Scientist: A lone tryptophan marks the binding site on our target, a bacterial Transposase IS116/IS110/IS902 C-terminal domain-containing protein.

The target sequence is: MANNHDPVSYALLQTIHGVGKILALIILYEIENIRRFASVQDFVSYSRLVKCAKESNGKKCGSGGSKIGNAHLKWAFSEAAVFFLNGNEPAKKYLDRLTKKHGKSKALSILAHKLGRAVYFMLKNKEAFDQNKFLNL

The starting minibinder, 71 residues long, is: QSDDELAEKVAKNPKKYKKLRKEAKRLAKIDPEMFKKVEKMAGDDEELQIIIAMMRVAQKQGISFEEYLAQ

Predicted structure:
């Protein structure tokens, strides 16, 4: 399955600061078609980005073979969150506020979850990343 | 065009590939299953093929990609 056949989505993903060719390919490959996710909640749950997994996964935690979801998407969004901060002072300030409230590890998870939500709507609506809107600036 | 030839090209031209190596260091901890998917998806992209070649050389040498890039 060649992701070069969806050049619009590939280009849209790269409008996110810190998302280059490799992360964009991984994200696009693992999503396949964004419209297969009925809601942003389905997408972030599939990407294992939610701490509220017990609302969608009470049975998953309690049954064998409960590793449902996509670990590669989780990895990709976690890396995207780290790269997003590099050379990005508004993002660093946002993360600092989260860190004061939640600690560094949880702050990075919140940022990764927020990026996952942004990607869902970017691809569904075919819109470029808007960093000022993303950071409420 | 072999993996060794591409990796040697980077080693012999450090200024030319400085940006490429920096990007590769950010991704040095990519897991092996994800690496297979990147190989599948890279197509003819020259920069991606060079990064893939370097990762294969590191695997052949028995060292981590992070360790390889530190040389």
């Amino acid at each position: 399955m060649a992701n070069n056949h969806d050049p619009v989505s590939y280009a849209l993903l790269q409008t996110i600061h810190g998302v280059g060719k490799i992360l964009a390919l991984i994200i696009l490959y693992e999503i396949e078609n964004i419209r297969r996710f009925a809601s942003v909640q389905d997408f972030v749950s599939y990407s294992r980005l939610v701490k509220c997994a017990k609302e969608s996964n009470g049975k998953k935690c309690g049954s064998g073979g409960s590793k449902i979801g996509n670990a590669h998407l989780k990895w990709a969004f976690s890396e995207a969150a780290v790269f997003f901060l590099n050379g990005n002072e508004p993002a660093k300030k946002y993360l600092d506020r989260l860190t004061k409230k939640h600690g560094k590890s949880k702050a990075l998870s919140i940022l990764a979850h927020k990026l996952g939500r942004a990607v869902y709507f970017m691809l569904k609506n075919k819109e470029a990343f808007d960093q000022n809107k993303f950071l409420n600036l | 065009q072999s993996d060794d030839e591409l990796a040697e090209k980077v080693a012999k031209n450090p200024k030319k590939y400085k940006k490429l190596r920096k990007e590769a260091k950010r991704l040095a901890k990519i897991d092996p299953e994800m690496f297979k998917k990147v190989e599948k998806m890279a197509g003819d992209d020259e920069e991606l093929q060079i990064i893939i070649a370097m990762m294969r050389v590191a695997q052949k040498q028995g060292i981590s990609f992070e360790e390889y890039l530190a040389q």

How do they meet?

Colleague: The structures and binding outcomes here all come from a structure prediction model, not from measurement. Binder helices 2, 3 and 4 cover a hydrophobic target patch that includes Ile22, Leu25, Ile26, Phe83 and that tryptophan, Trp75. The target's Lys21 and Glu30 add charges.

Scientist: What does p.Leu48Val, in helix 4, do?

Colleague: The modelled interaction gets stronger, making this candidate the running best. Binder Leu48 rests against target Ile22 and Leu25, whereas valine meets Lys21 and Leu25. Binder Glu23 gains a hydrogen bond to the target's Lys21 backbone, and binder Leu27 reaches target Trp75, so the shorter side chain may let helix 2 settle closer.

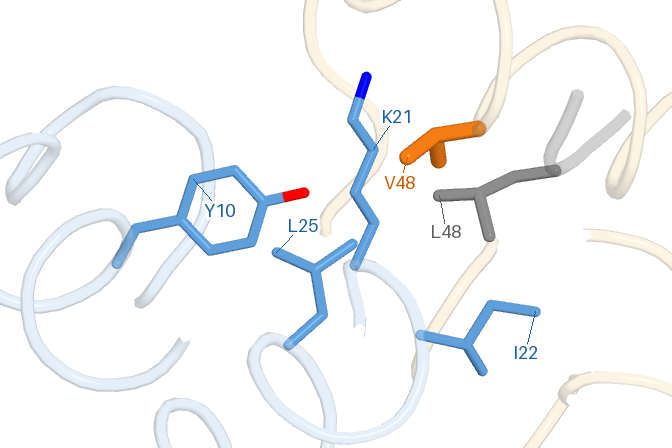
The p.Leu48Val substitution, old side chain gray and new orange, with target Tyr10, Lys21, Ile22 and Leu25 in blue. Throughout, dashed lines are the polar contacts of just the one model drawn; the text follows the consensus of the predictions, so the two can differ.

Scientist: And p.Glu47Lys/p.Gln49Tyr, in the same helix?

Colleague: Predicted binding is greatly reduced. Binder Glu47 forms a salt bridge with target Lys21, while binder Gln49 has no consistent partner. The candidate cannot be placed reliably. Repulsion between lysines is plausible, though the tyrosine may contribute.

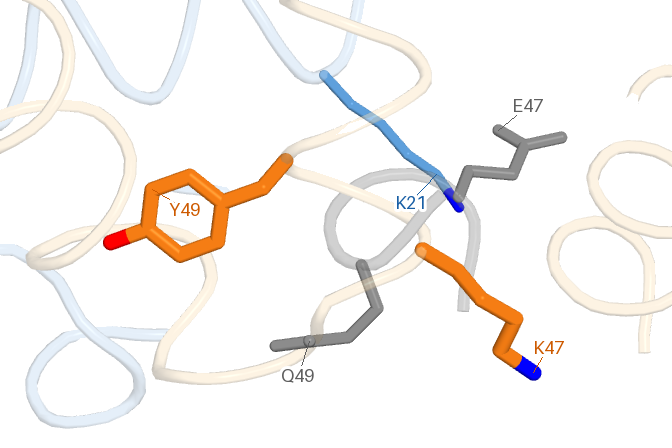
The p.Glu47Lys/p.Gln49Tyr candidate laid onto the earlier pose, with target Lys21.

Scientist: What about p.Ala24Glu/p.Glu47Ile, in helices 2 and 4?

Colleague: It comes out far behind in the prediction, with no dependable docking. Isoleucine cannot keep the salt bridge to target Lys21, and a charge replaces binder Ala24, which grazes the target's hydrophobic Ile22. Either could be costly.

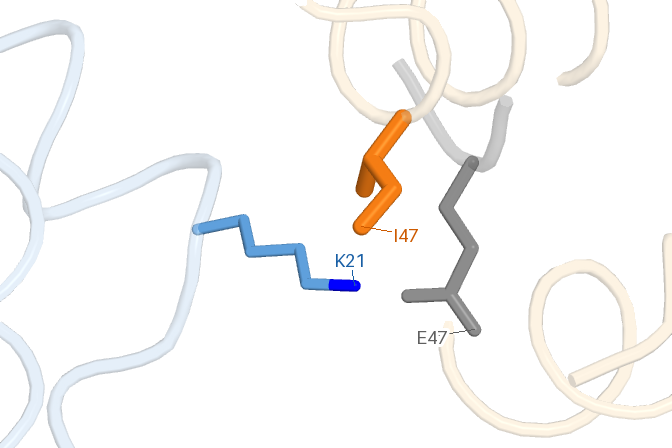
The p.Glu47Ile substitution beside target Lys21.

Scientist: How does p.Glu23Asp fare in helix 2?

Colleague: It is predicted to be harmful. Binder Glu23 hydrogen-bonds to the target backbone from Gly20 through Leu23, at the start of a helix, where exposed amide groups suit a carboxylate. With aspartate the binding geometry becomes uncertain. It keeps the charge but is a carbon shorter, so reach probably matters.

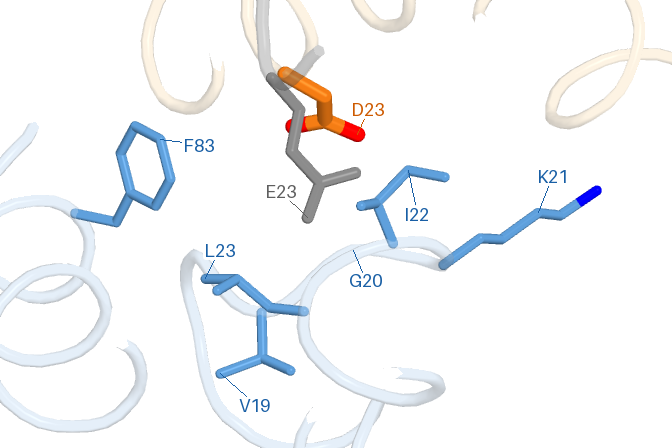
The p.Glu23Asp substitution with target Val19 through Leu23 and Phe83.

Scientist: And p.Leu27Phe, a turn further along?

Colleague: Predicted binding is essentially unchanged, so leucine stays. Both side chains contact target Ile22, Leu23 and Trp75, and the ring trades Glu79 for Phe83. One hydrophobic group seems to serve about as well as the other.

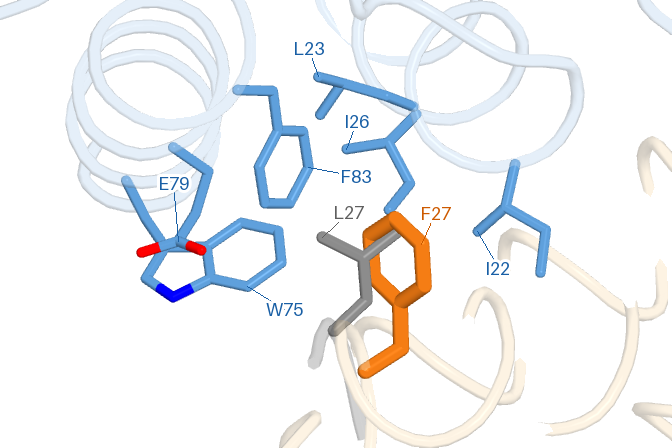
The p.Leu27Phe substitution among target Ile22, Leu23, Trp75, Glu79 and Phe83.

Scientist: What happens with p.Val48Tyr?

Colleague: The modelled interaction gets weaker. Valine nestles against target Lys21 and Leu25, but tyrosine only brushes Ile22. Binder Val38 picks up target Tyr29, yet binder Lys37 loses its salt bridge to target Glu30. The ring may be too bulky for this spot.

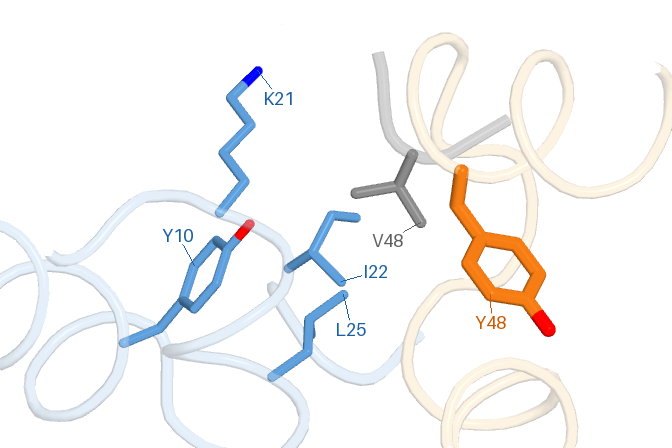
The p.Val48Tyr substitution with target Tyr10, Lys21, Ile22 and Leu25.

Scientist: And p.Ala42Arg, in helix 3?

Colleague: That candidate falls behind in the prediction. Alanine skims target Asn3, and arginine adds only a glancing contact with Asn4. Binder Met34 gains target Glu30, while binder Lys37 loses its packing there and its hydrogen bond to target His72. The cost may therefore be indirect.

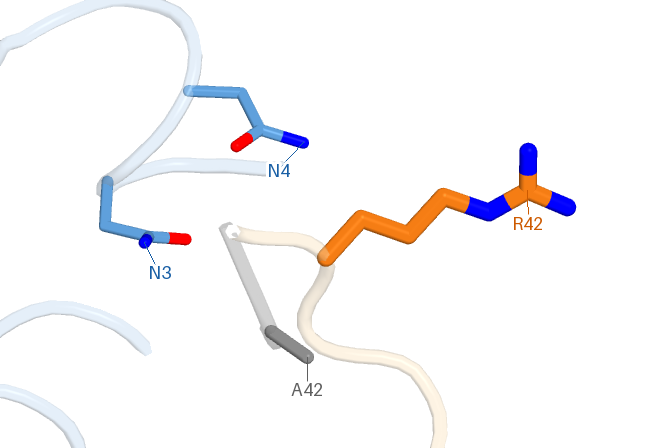
The p.Ala42Arg substitution near target Asn3 and Asn4.

Scientist: What does p.Lys37Val do in that helix?

Colleague: Predicted binding is reduced. Binder Lys37 lies along target Tyr29, pairs with Glu30 and hydrogen-bonds to His72. Valine, short and uncharged, hardly reaches Glu30, which probably explains the loss.

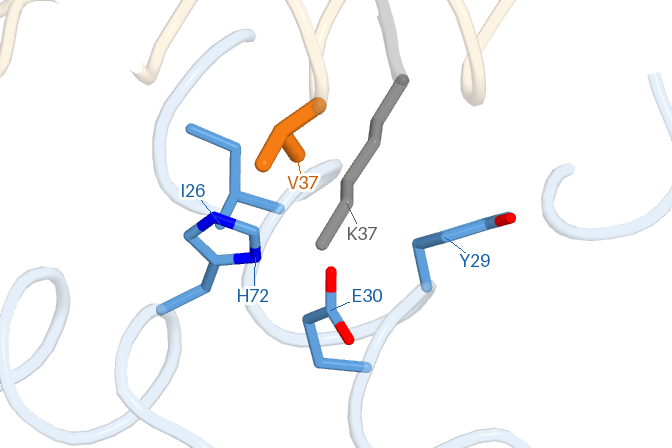
The p.Lys37Val substitution with target Ile26, Tyr29, Glu30 and His72.

Scientist: How about p.Phe35Tyr/p.Ala42Phe, also in helix 3?

Colleague: The pair is predicted to be very harmful, and no trustworthy complex emerges. Binder Phe35 leans on target Ile22, where a hydroxyl might be buried without a partner. A ring replacing binder Ala42 might instead crowd target Asn3. The effects cannot be separated.

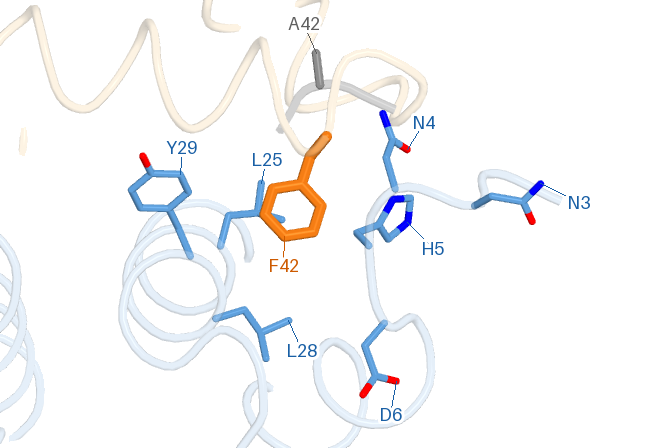
The p.Ala42Phe substitution near target Asn3, Asn4, Leu25 and Tyr29.

Scientist: And p.Glu23Ser/p.Glu47Lys?

Colleague: The modelled interaction gets much weaker, and the binder's placement is unresolved. Serine is probably too short for the glutamate's bonds to the target's Gly20 to Leu23 backbone, while lysine puts a like charge opposite target Lys21.

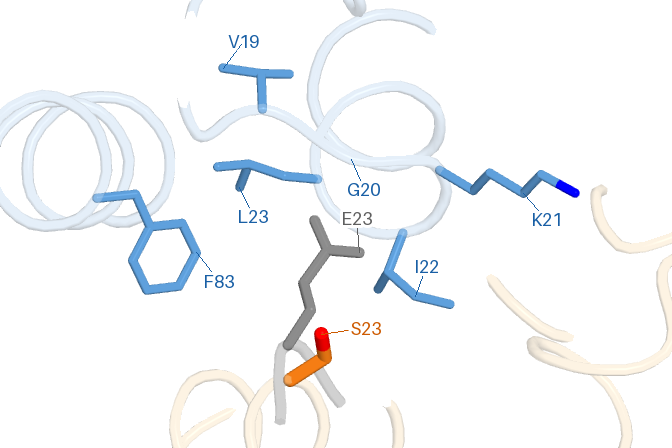
The p.Glu23Ser substitution with target Val19 through Leu23 and Phe83.

Scientist: What about p.Ile30Phe/p.Val48Leu, in helices 2 and 4?

Colleague: It comes out ahead in the prediction, and both substitutions enter the running best. Binder Ile30 contacts target Trp75 and Glu79; phenylalanine keeps those and adds Leu23, Ile26 and Ala76. The restored binder Leu48 meets target Ile22 and Leu25, and binder Lys29 reaches target Glu79, although binder Leu27 and Met34 leave Trp75. The ring plausibly fills the space between target helices better, but its contribution is not isolated.

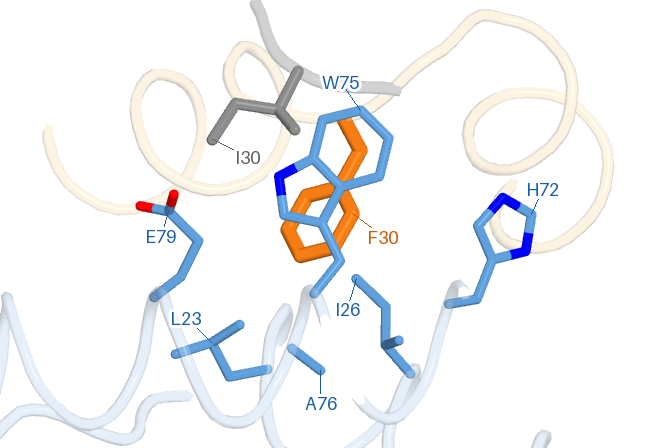
The p.Ile30Phe substitution among target Leu23, Ile26, His72, Trp75, Ala76 and Glu79.

Scientist: How does p.Glu23Asn/p.Glu33Met, in helices 2 and 3, compare?

Colleague: Predicted binding is reduced, and the binder shifts. Asparagine still touches target Ile22 but lacks the glutamate's backbone hydrogen bonds. Binder position 33 moves from target His72 to Tyr29, and binder Phe30 slips off target Leu23 and Ala76. Losing the carboxylate at 23 may loosen an anchor, though methionine could also drive the shift.

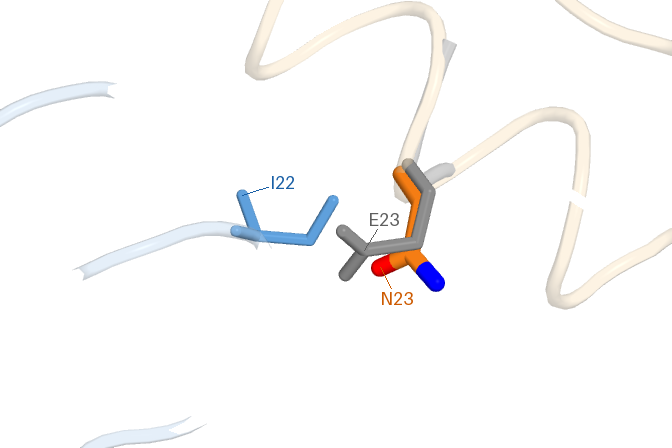
The p.Glu23Asn substitution beside target Ile22, with the old binder laid onto the new pose.

Scientist: And p.Asp45Gln/p.Leu48Val?

Colleague: It lands far behind in the prediction, without a reliable arrangement. Binder Asp45, in the loop before helix 4, forms a salt bridge with target Lys21 that neutral glutamine cannot make. Since valine at 48 is favored in the starting design, I suspect the lost charge, but trimming the leucine against target Ile22 and Leu25 may matter more now.

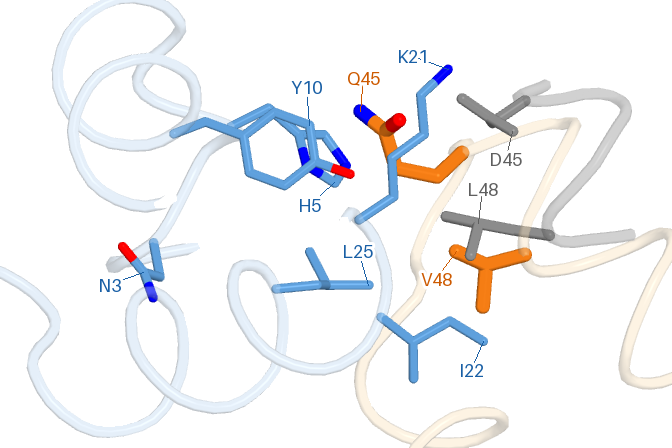
The p.Asp45Gln/p.Leu48Val substitutions with target Lys21, Ile22 and Leu25.

Scientist: What comes of p.Arg26Lys/p.Lys29Ser, in helix 2?

Colleague: The modelled interaction weakens sharply. Lysine at binder position 26 keeps arginine's hydrogen bond to the target's Gly18 backbone and its contact with Phe83, and adds Leu23. Serine at 29 largely gives up target Glu79. These modest changes don't explain so large a drop.

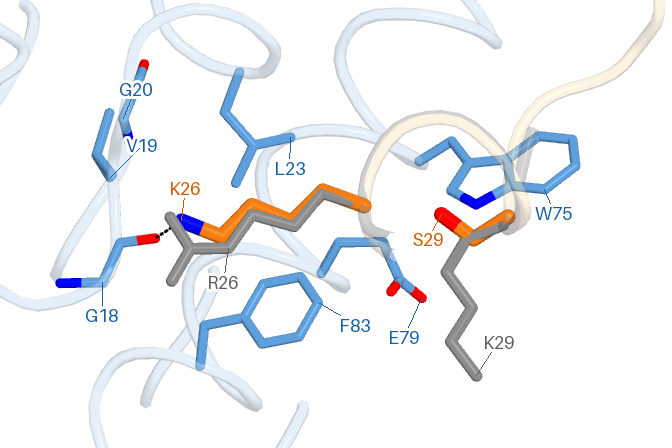
The p.Arg26Lys/p.Lys29Ser substitutions with target Gly18, Leu23, Glu79 and Phe83.

Scientist: And p.Phe30Tyr/p.Lys37Tyr?

Colleague: This pair is predicted to be harmful, and the binder sits differently. Its Tyr30 keeps target Ile26 and finds His72, but leaves Leu23, Trp75, Ala76 and Glu79. Its Tyr37 abandons target Glu30 and His72 for Met1, Asn3 and Leu25, retaining Tyr29. Binder Glu23 also loses backbone hydrogen bonds, and the new contacts apparently don't compensate.

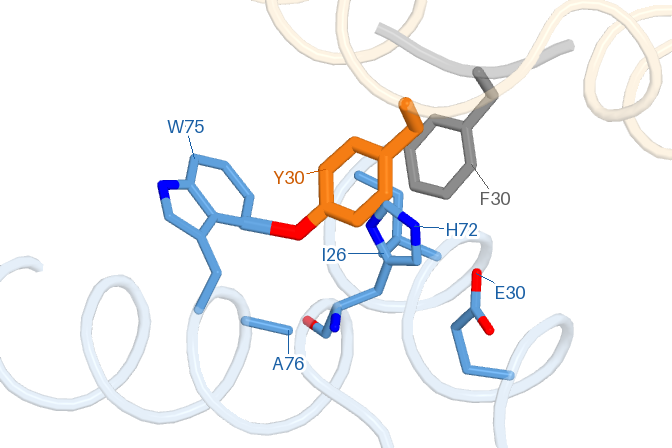
The p.Phe30Tyr substitution with target Ile26, His72 and Trp75, the old binder laid onto the new pose.

Scientist: What does p.Lys22Arg do in helix 2?

Colleague: Predicted binding is greatly reduced. Binder Lys22 has no persistent target contact, and arginine merely grazes target Asn86. Binder Lys29 loses target Glu79, and binder Phe30 loses target Leu23 and Ala76. Why so conservative a substitution costs so much is unclear.

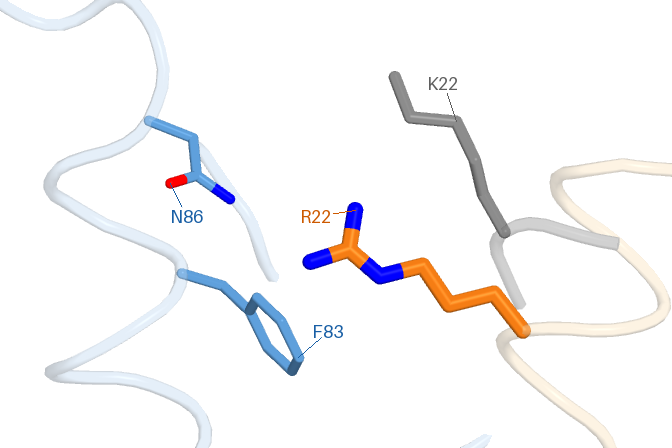
The p.Lys22Arg substitution near target Phe83 and Asn86.

Scientist: How about p.Glu33Pro/p.Asp45Ala?

Colleague: It is predicted to be very harmful, leaving no credible bound position. Binder Glu33 sits against target His72, and proline could disturb helix 3 there. Alanine at 45 removes a salt bridge to target Lys21. Either or both may be responsible.

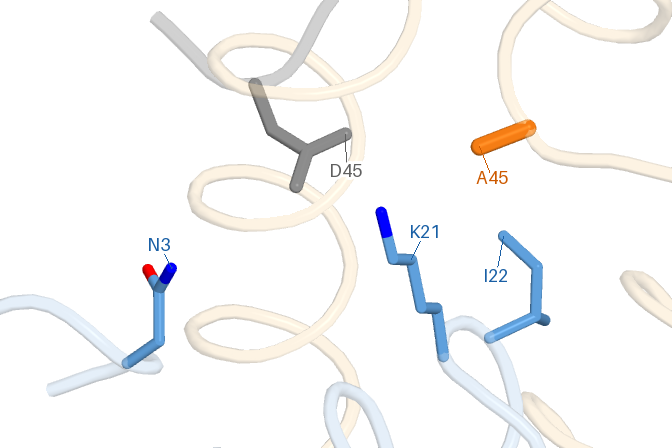
The p.Asp45Ala substitution laid onto the earlier pose, with target Asn3, Lys21 and Ile22.

Scientist: And p.Leu20Gly, in helix 2?

Colleague: The modelled interaction gets much stronger, and this becomes the running best. Binder Leu20 has no lasting target contact, and glycine only brushes target Ile22. Nearby, binder Lys22 gains target Phe83, and binder Glu23 trades its bond to the target's Lys21 backbone for bonds to Gly20 and Leu23. Binder Leu27 and Lys29 lose target Ile22 and Glu79, respectively. Removing bulk may let helix 2 seat its glutamate better.

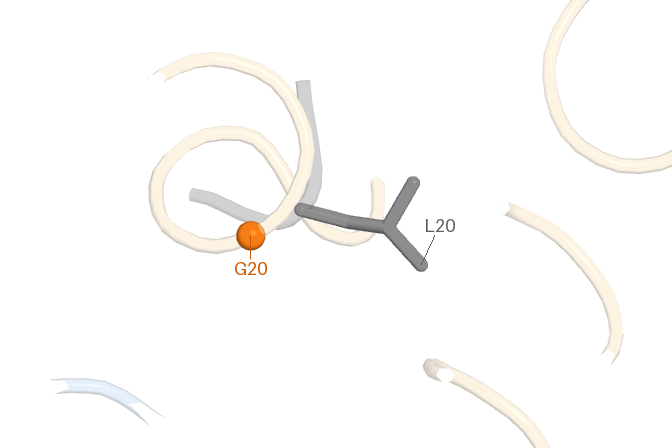
The p.Leu20Gly substitution, with the old binder laid onto the new pose and no target residue close enough to draw.

Scientist: What happens with p.Lys37Ala?

Colleague: It comes out far behind in the prediction. Alanine keeps contact with target Tyr29 but cannot form lysine's salt bridge to Glu30, and binder Lys22 and Phe30 lose target Phe83 and His72, respectively. As with valine here, the missing charge and reach are the likely cause.

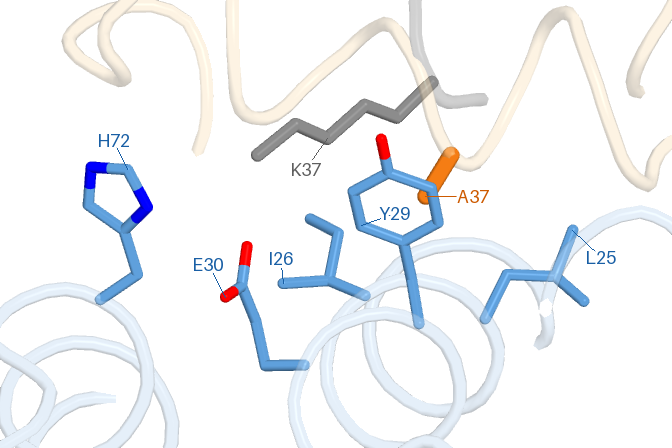
The p.Lys37Ala substitution with target Leu25, Ile26, Tyr29, Glu30 and His72.

Scientist: Which candidate is best overall?

Colleague: The one carrying p.Leu20Gly/p.Ile30Phe, with position 48 back at leucine. Its predicted binding is greatly improved over the start, and its interface is modelled confidently.

Its sequence is: QSDDELAEKVAKNPKKYKKGRKEAKRLAKFDPEMFKKVEKMAGDDEELQIIIAMMRVAQKQGISFEEYLAQ

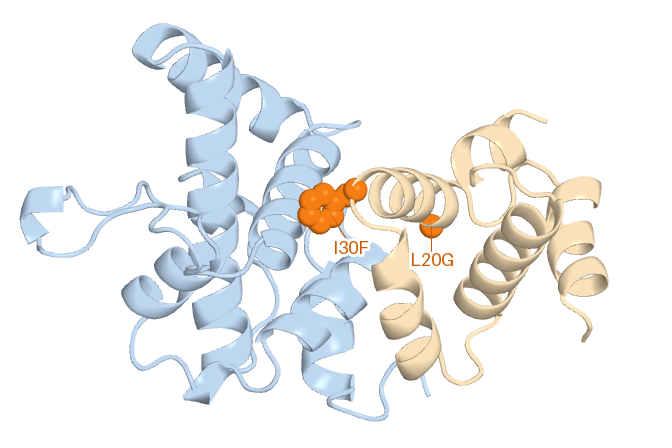
The final complex, target pale blue and binder pale orange, with orange spheres marking p.Leu20Gly/p.Ile30Phe.

Scientist: So what does this target want from a binder?

Colleague: The predictions favor a hydrophobic center held by polar anchors. Binder Leu27, Phe30, Met34, Met41, Leu48 and Ile51 cover the target surface around Ile22, Leu25, Ile26 and Trp75. On the binder, position 23 wants glutamate to cap the target helix beside Gly20, and position 37 wants lysine for target Glu30. Acids at 45 and 47 appear to suit target Lys21, though that evidence comes from paired substitutions. Glycine is favored over leucine at 20, and leucine or phenylalanine serves at 27.

The predictions argue against shortening binder Glu23, removing those charged partners, or placing tyrosine at 48 or arginine at 22 or 42. They also favor keeping the binder's Arg26 and Lys29 over lysine and serine as a pair.